# Interface mutations in a minibinder against a cyclic nucleotide-binding domain-containing protein

A target phenylalanine, surrounded by hydrophobic binder side chains, marked the site on this cyclic nucleotide-binding domain-containing protein from Pseudomonadota. A 93-residue minibinder met the mostly helical surface with its helices 2, 3 and 4. All structures and binding effects described here were computed, and none was measured.

Target sequence: MGNTADYKLVRNSRVGAELHESEARTLTEILGVRHLKDGELLVSEGGADQTLFILASGKLAVISHDSEGKESFVYTMKEGECAGTRAFVDRVPRKATLRALDNATVYTLTPDDFESLLDLHPRLVYKVMRALFRVTHANLSRMNQESQELTNYIHKTQGRY

Starting binder sequence: SKEAVRRTIKFHEDAADVFSSIVDNLDDGDDEAWQEAAVLFASQEFLKFFEDLFDLATKNDEFLDEIIAVIVRILKIVFKFKQKYMKYLKRKQ

Computed backbone of the complex, before any changes:
Amino acid sequence: MGNTADYKLVRNSRVGAELHESEARTLTEILGVRHLKDGELLVSEGGADQTLFILASGKLAVISHDSEGKESFVYTMKEGECAGTRAFVDRVPRKATLRALDNATVYTLTPDDFESLLDLHPRLVYKVMRALFRVTHANLSRMNQESQELTNYIHKTQGRY
Amino acid sequence: SKEAVRRTIKFHEDAADVFSSIVDNLDDGDDEAWQEAAVLFASQEFLKFFEDLFDLATKNDEFLDEIIAVIVRILKIVFKFKQKYMKYLKRKQ
Repeated sequence: MGNTADYKLVRNSRVGAELHESEARTLTEILGVRHLKDGELLVSEGGADQTLFILASGKLAVISHDSEGKESFVYTMKEGECAGTRAFVDRVPRKATLRALDNATVYTLTPDDFESLLDLHPRLVYKVMRALFRVTHANLSRMNQESQELTNYIHKTQGRY
Repeated sequence: SKEAVRRTIKFHEDAADVFSSIVDNLDDGDDEAWQEAAVLFASQEFLKFFEDLFDLATKNDEFLDEIIAVIVRILKIVFKFKQKYMKYLKRKQ
């Protein structure tokens, strides 16, 4: 990965899935690039940074902290996934810690840079918002299905027992 | 017409009020409320409800700022629910 974002990776990401090539090139022009070493923190829970991240290569650990500050691993982000959506959309403090699991490259989009597209590229703006919604809706559907499958398994074993 | 567009925006604003109330009033001890909210927000009907705003934005440059404001508001509600629901499910492990 170089220091310049690749619009092809953006189009293959969850954020850019609905963008035409020209829209993906436009979005890519305002993305930053960050290279992370194994174990490097991208953001910490409670931090004020509101940047949206697109994982271009490598893996990121999503980590939460309990009330005593103990870290708890939540899951591993894969290439093409995005992180930091709540802070980016809501302009609120970070809700999770993101740490590189190996060498990783992320593309960065600040809320201010994204909002700057609204005047000339409003279709790009709402296509990105629709992509963020579709990712969230799909995640909710999977979480609900997984919860229902566990419930059905428990009822089956409890009904037999 | 402009009146039809305004009615559609108002409908989505009123629905967002209801959705926001559902999410804000979830009680950790009320498992049925959590399951009902998860079914609602994961439903194809909710997806269609949100998608209708994008269709409206595509067709209505004059109202674009108002439509985007409603899109942002509903997106915030969904993100808030997802975060609360993830924590709820983790507590039930």

Each design introduced mutations into the reference, meaning the best binder up to that point, and was compared with it.

(1) With F50M and D65K, predicted binding improved, and this design became the reference. Binder Met50 lay against target Phe133, as the phenylalanine had. On helix 4, Asp65 had lacked a steady partner, whereas Lys65 touched target Leu118 and formed a salt bridge with Asp119. That charge pair was a plausible cause, although neither mutation was tested alone.

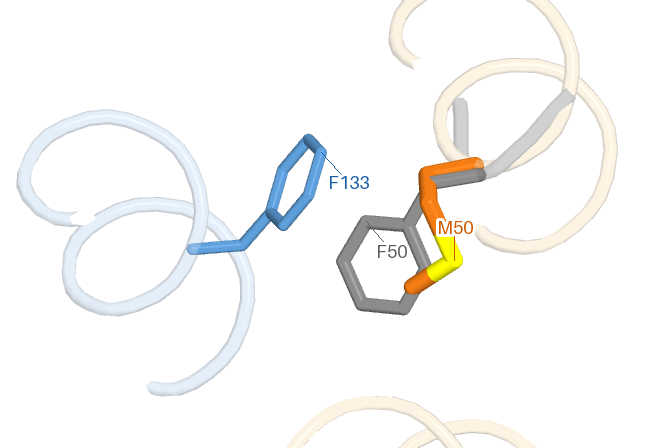
F50M beside target Phe133, with the old side chain in gray, the new one in orange and the target in blue. The close-ups each come from a single predicted structure, whose polar contacts are dashed; the text goes by what most predictions agree on, which may be fewer bonds.

(2) T58I with K76H was expected to reduce affinity greatly. Binder Ile58 stayed against target Tyr126 but lost the backbone hydrogen bond to Arg123. Binder Lys76 had rested on target Val89 and Asp90, while the shorter histidine hydrogen-bonded to Asp90 and left Val89. Either loss could have contributed.

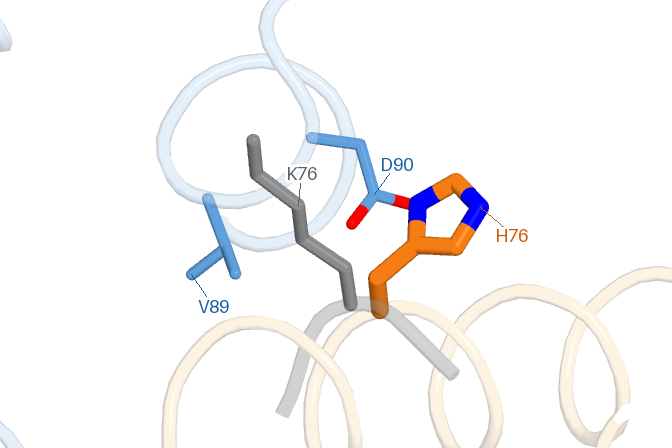
K76H with target Val89 and Asp90.

(3) Y85T decreased predicted affinity. Both side chains touched target Met143 from helix 4, but the small threonine probably covered less surface than the ring. Elsewhere, binder Ala42 lost its backbone hydrogen bond to target Ser141.

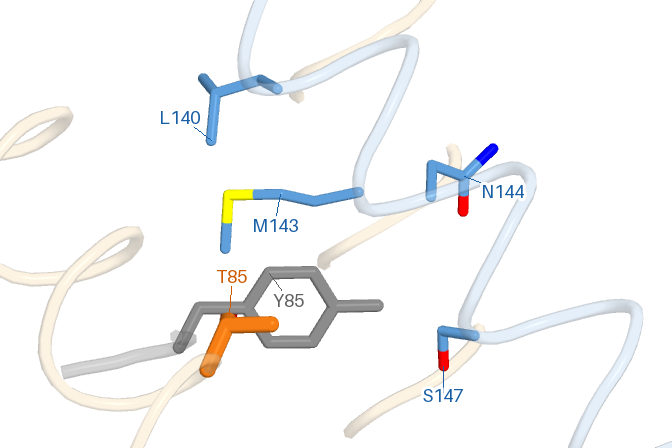
Y85T near target Leu140, Met143, Asn144 and Ser147.

(4) After L47W and K82F, the modelled interface deteriorated sharply. Binder Trp47 kept target Phe133 and His137 and added Arg134, while position 82 stayed on target Leu140 and Met143. Binder Ala42 and Ser43 lost backbone hydrogen bonds to target Ser141 and His137, respectively, suggesting that added bulk displaced the end of helix 2.

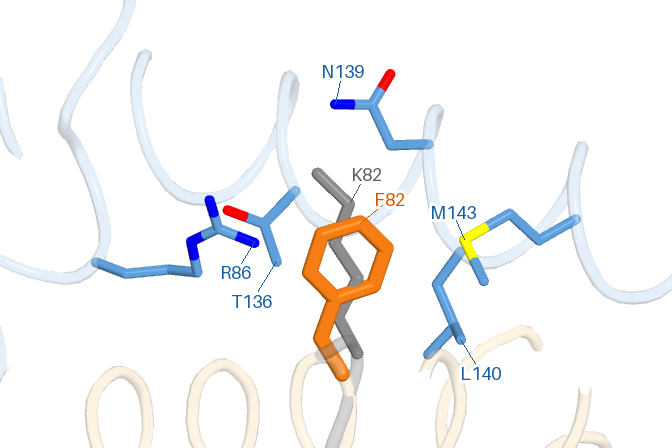
K82F among target Thr136, Asn139, Leu140 and Met143.

(5) T58W and K80A together were predicted to diminish binding. Binder Trp58 spread beyond target Tyr126 onto Arg123 and Lys127, but the short Ala80 nearly lost the lysine's contact with target Arg86. The wider aromatic contact was either unhelpful or outweighed.

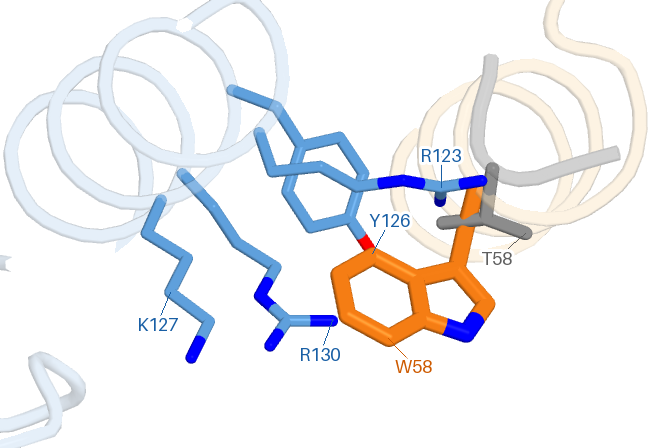
T58W with target Arg123, Tyr126, Lys127 and Arg130.

(6) E51D left predicted binding essentially unchanged and was not kept. The shorter acid on helix 3 still formed the salt bridge with target Arg134, so its length seemed to matter little.

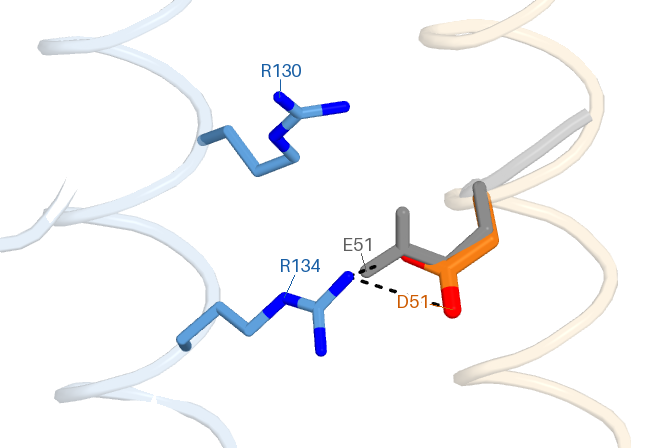
E51D facing target Arg130 and Arg134.

(7) L75Q reduced predicted binding. On helix 4, Leu75 had contacted target Met129 and Phe133, and glutamine retained only Phe133. A polar amide was probably a poor match for this hydrophobic patch.

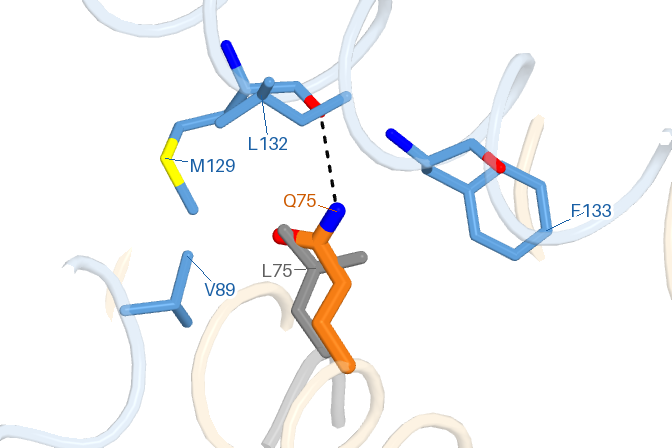
L75Q among target Val89, Met129, Leu132 and Phe133.

(8) With K80D and Q83E, predicted affinity stayed about level, and the reference stood. Binder Asp80 formed a salt bridge with target Arg86, and Glu83 replaced glutamine's hydrogen bond to that arginine with salt bridges to it and target Lys95. Lost contacts with target Met129 and Val89 may have offset the added attraction.

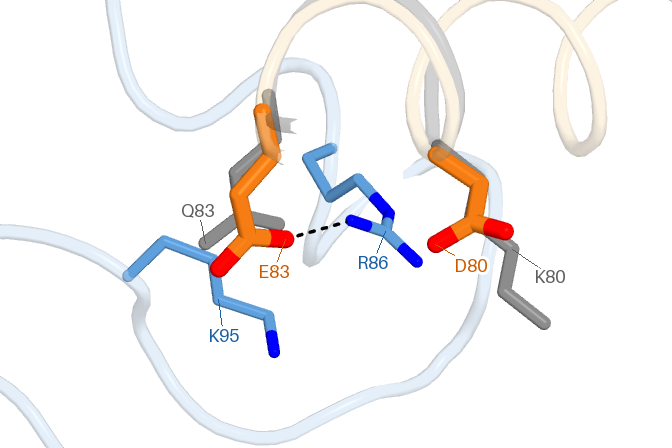
Q83E and K80D with target Arg86 and Lys95.

(9) V39N with Q83E was expected to enhance affinity, and both were carried forward. On helix 2, Val39 had only grazed target Asn144, whereas Asn39 hydrogen-bonded to target Asn144 and Gln148. Binder Glu83 again paired with target Arg86 and Lys95. Both changes suited their polar surroundings, but their contributions could not be separated.

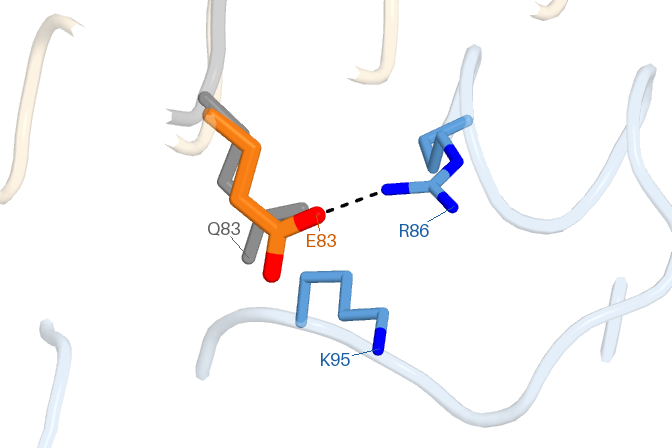
Q83E facing target Arg86 and Lys95.

(10) F79L increased predicted affinity greatly and gave the new reference. Binder Leu79 touched the same target residues as the phenylalanine: Thr85, Arg86, Val89 and Thr136. Farther away, binder Phe41, Phe54 and Ala57 gained backbone hydrogen bonds to target His137, Tyr126 and Arg123, respectively, while helix 3 lost some packing. The smaller side chain may have fitted the pocket better and let the whole binder settle.

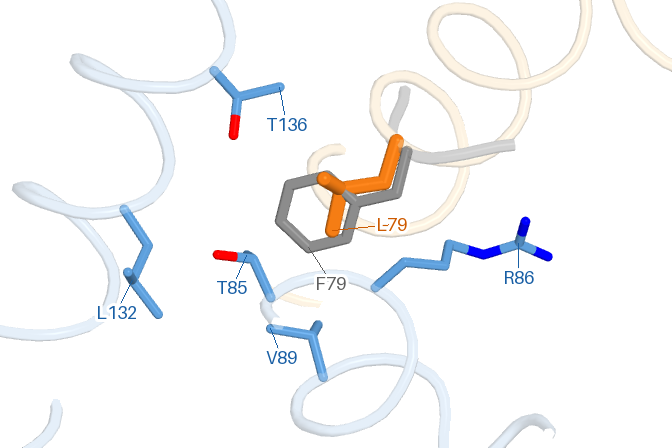
F79L among target Thr85, Arg86, Val89, Leu132 and Thr136.

(11) L75K and Y85L were predicted to diminish binding severely. Binder Leu75 had nestled among target Val89, Leu132, Phe133 and Thr136, but lysine scarcely reached Val89. Binder Tyr85 had covered target Leu140 and Met143 and hydrogen-bonded to Asn144, whereas leucine only brushed Met143. Helix 4 thus lost packing at two places at once.

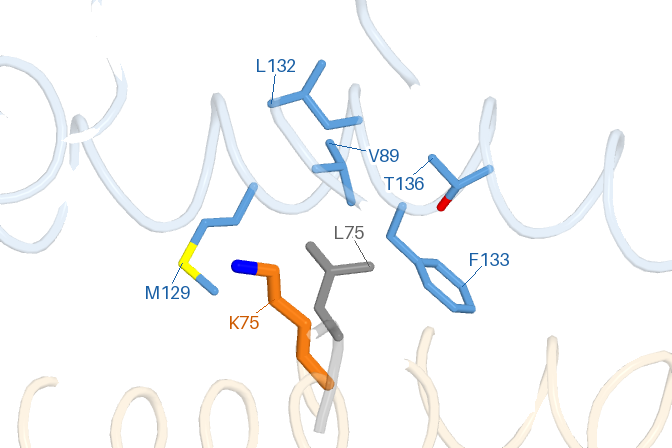
L75K with target Val89, Met129, Leu132, Phe133 and Thr136.

(12) E51D with E83D made no clear difference to predicted binding, and neither was retained. This time binder Asp51 fell short of a salt bridge with target Arg134. Binder Asp83 kept the bridge to target Arg86 and touched Lys95 without pairing with it. Both missing bridges appeared dispensable.

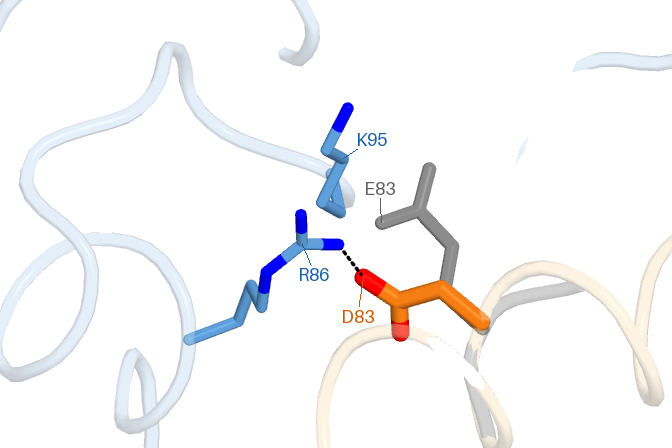
E83D beside target Arg86 and Lys95.

(13) Under Q35H, predicted affinity held steady, and the reference remained. Binder Gln35 had hydrogen-bonded to target Asn144, while histidine found no lasting partner. The bond probably added little, perhaps because other binder residues also engaged Asn144.

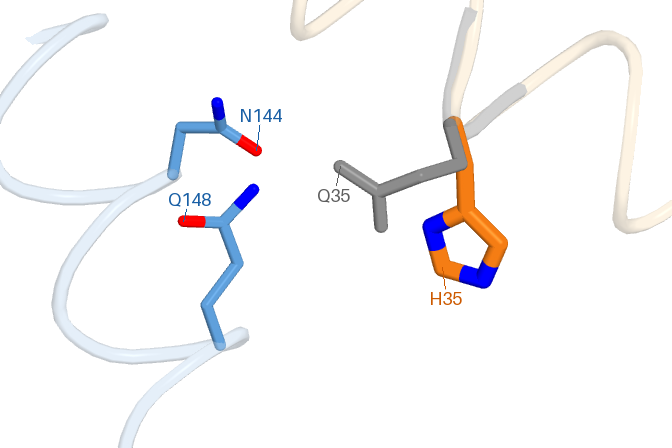
Q35H near target Asn144 and Gln148.

(14) K90R left the modelled interface much as it was and was not adopted. Either basic side chain, near the end of helix 4, could hydrogen-bond to target Ser64, consistent with a conservative exchange.

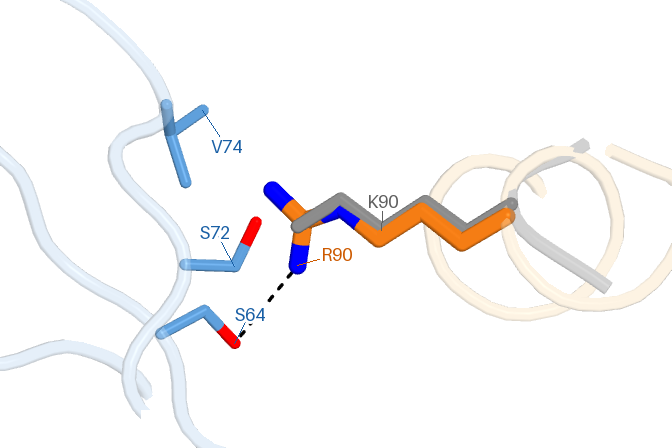
K90R with target Ser64, Ser72 and Val74.

(15) With N39Y, predicted binding was about the same, so binder Asn39 stayed. Tyrosine gave up the hydrogen bonds to target Asn144 and Gln148 and only skimmed both residues. These bonds therefore seemed inessential, which cautioned against crediting them for design 9.

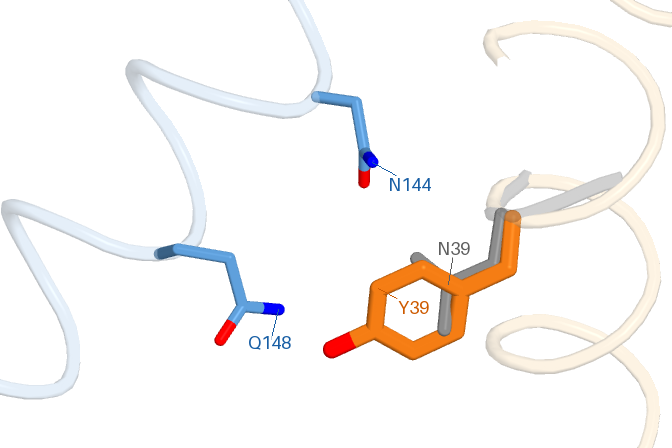
N39Y beside target Asn144 and Gln148.

(16) F41M and F54M had little effect on predicted affinity and were not carried forward. Binder Met41 preserved the backbone hydrogen bond to target His137, and Met54 preserved contacts with target Tyr126, Arg130 and Phe133. Flexible, hydrophobic methionine apparently stood in for both rings.

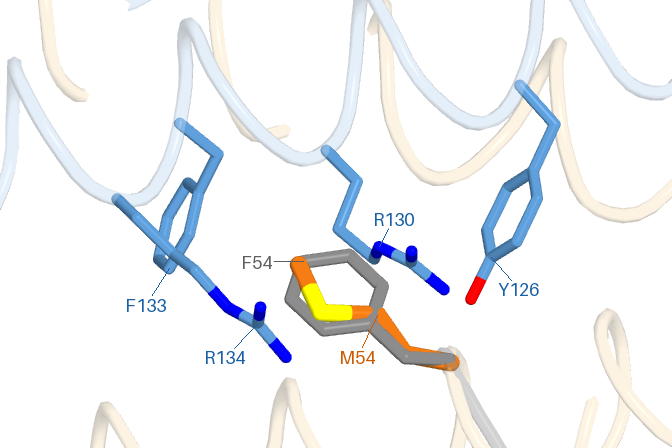
F54M among target Tyr126, Arg130, Phe133 and Arg134.

(17) L79K reduced predicted binding greatly. Binder Lys79 left the pocket formed by target Thr85, Arg86, Val89 and Thr136 and lay against Asp90 instead. Binder Phe54 and Ala57 also lost their backbone hydrogen bonds to the target. Burying a positive charge beside an arginine was probably too costly.

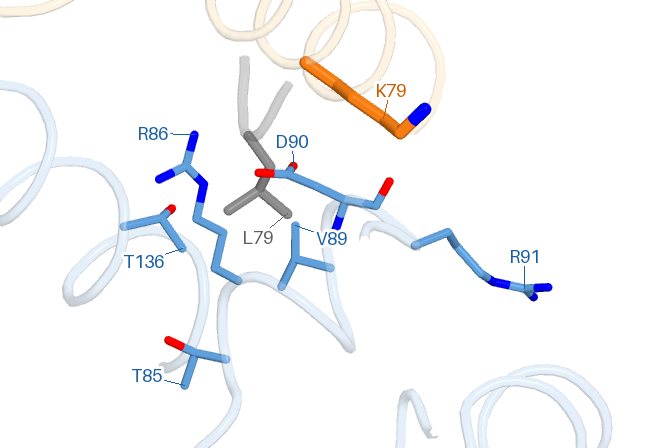
L79K with target Thr85, Arg86, Val89, Asp90 and Thr136.

(18) T58E with M86E left predicted binding roughly unchanged, and the reference was kept. Binder Glu58 retained a hydrogen bond to target Tyr126 and added salt bridges to Arg123 and Arg130, while position 86 still touched target Met143. The bridges may have been worth little in water, or been offset by placing an acid against methionine.

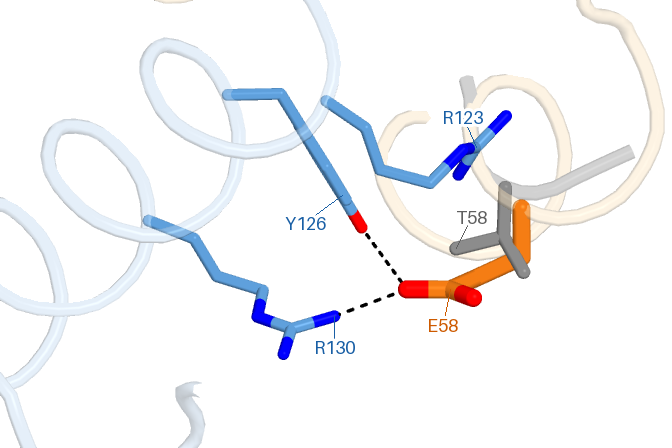
T58E facing target Arg123, Tyr126 and Arg130.

Design 10 was the best overall. It carried V39N, F50M, D65K, F79L and Q83E, its interface was modelled with confidence, and its predicted binding was greatly improved over the start.

Final binder sequence: SKEAVRRTIKFHEDAADVFSSIVDNLDDGDDEAWQEAANLFASQEFLKFMEDLFDLATKNDEFLKEIIAVIVRILKIVLKFKEKYMKYLKRKQ

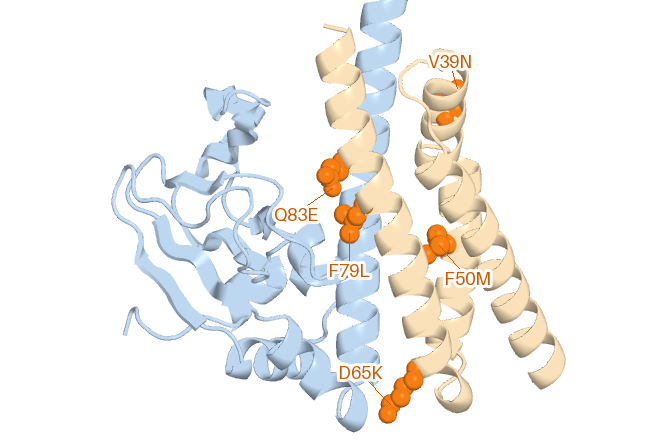
The final complex, with the target in pale blue, the binder in pale orange and side chains that differ from the start as orange spheres.

Against this target, the predictions favored a hydrophobic center on binder helix 4. Leu75 lay against target Val89, Leu132 and Phe133, and Leu79 filled the neighboring pocket, where leucine did far better than phenylalanine or lysine. Binder Tyr85 was preferred to threonine over target Leu140 and Met143. On helix 3, hydrophobic residues at 46, 50 and 54 surrounded target Phe133, while the binder backbone at 41 to 43 hydrogen-bonded to target His137.

Around that center, the favored designs matched charges, with binder Lys65 opposite target Asp119 and an acid at binder position 83 opposite target Arg86, although neither was isolated as a cause. Binder positions 35, 39, 51 and 90 tolerated the substitutions tried, and extra salt bridges did not reliably help. The predictions argued against polar or charged side chains at 75 and 79 and smaller ones at 85. Less certainly, because the mutations came in pairs, they also disfavored added aromatic bulk at 47 and 82, and a hydrophobic residue at 58 combined with the loss of Lys76 or Lys80.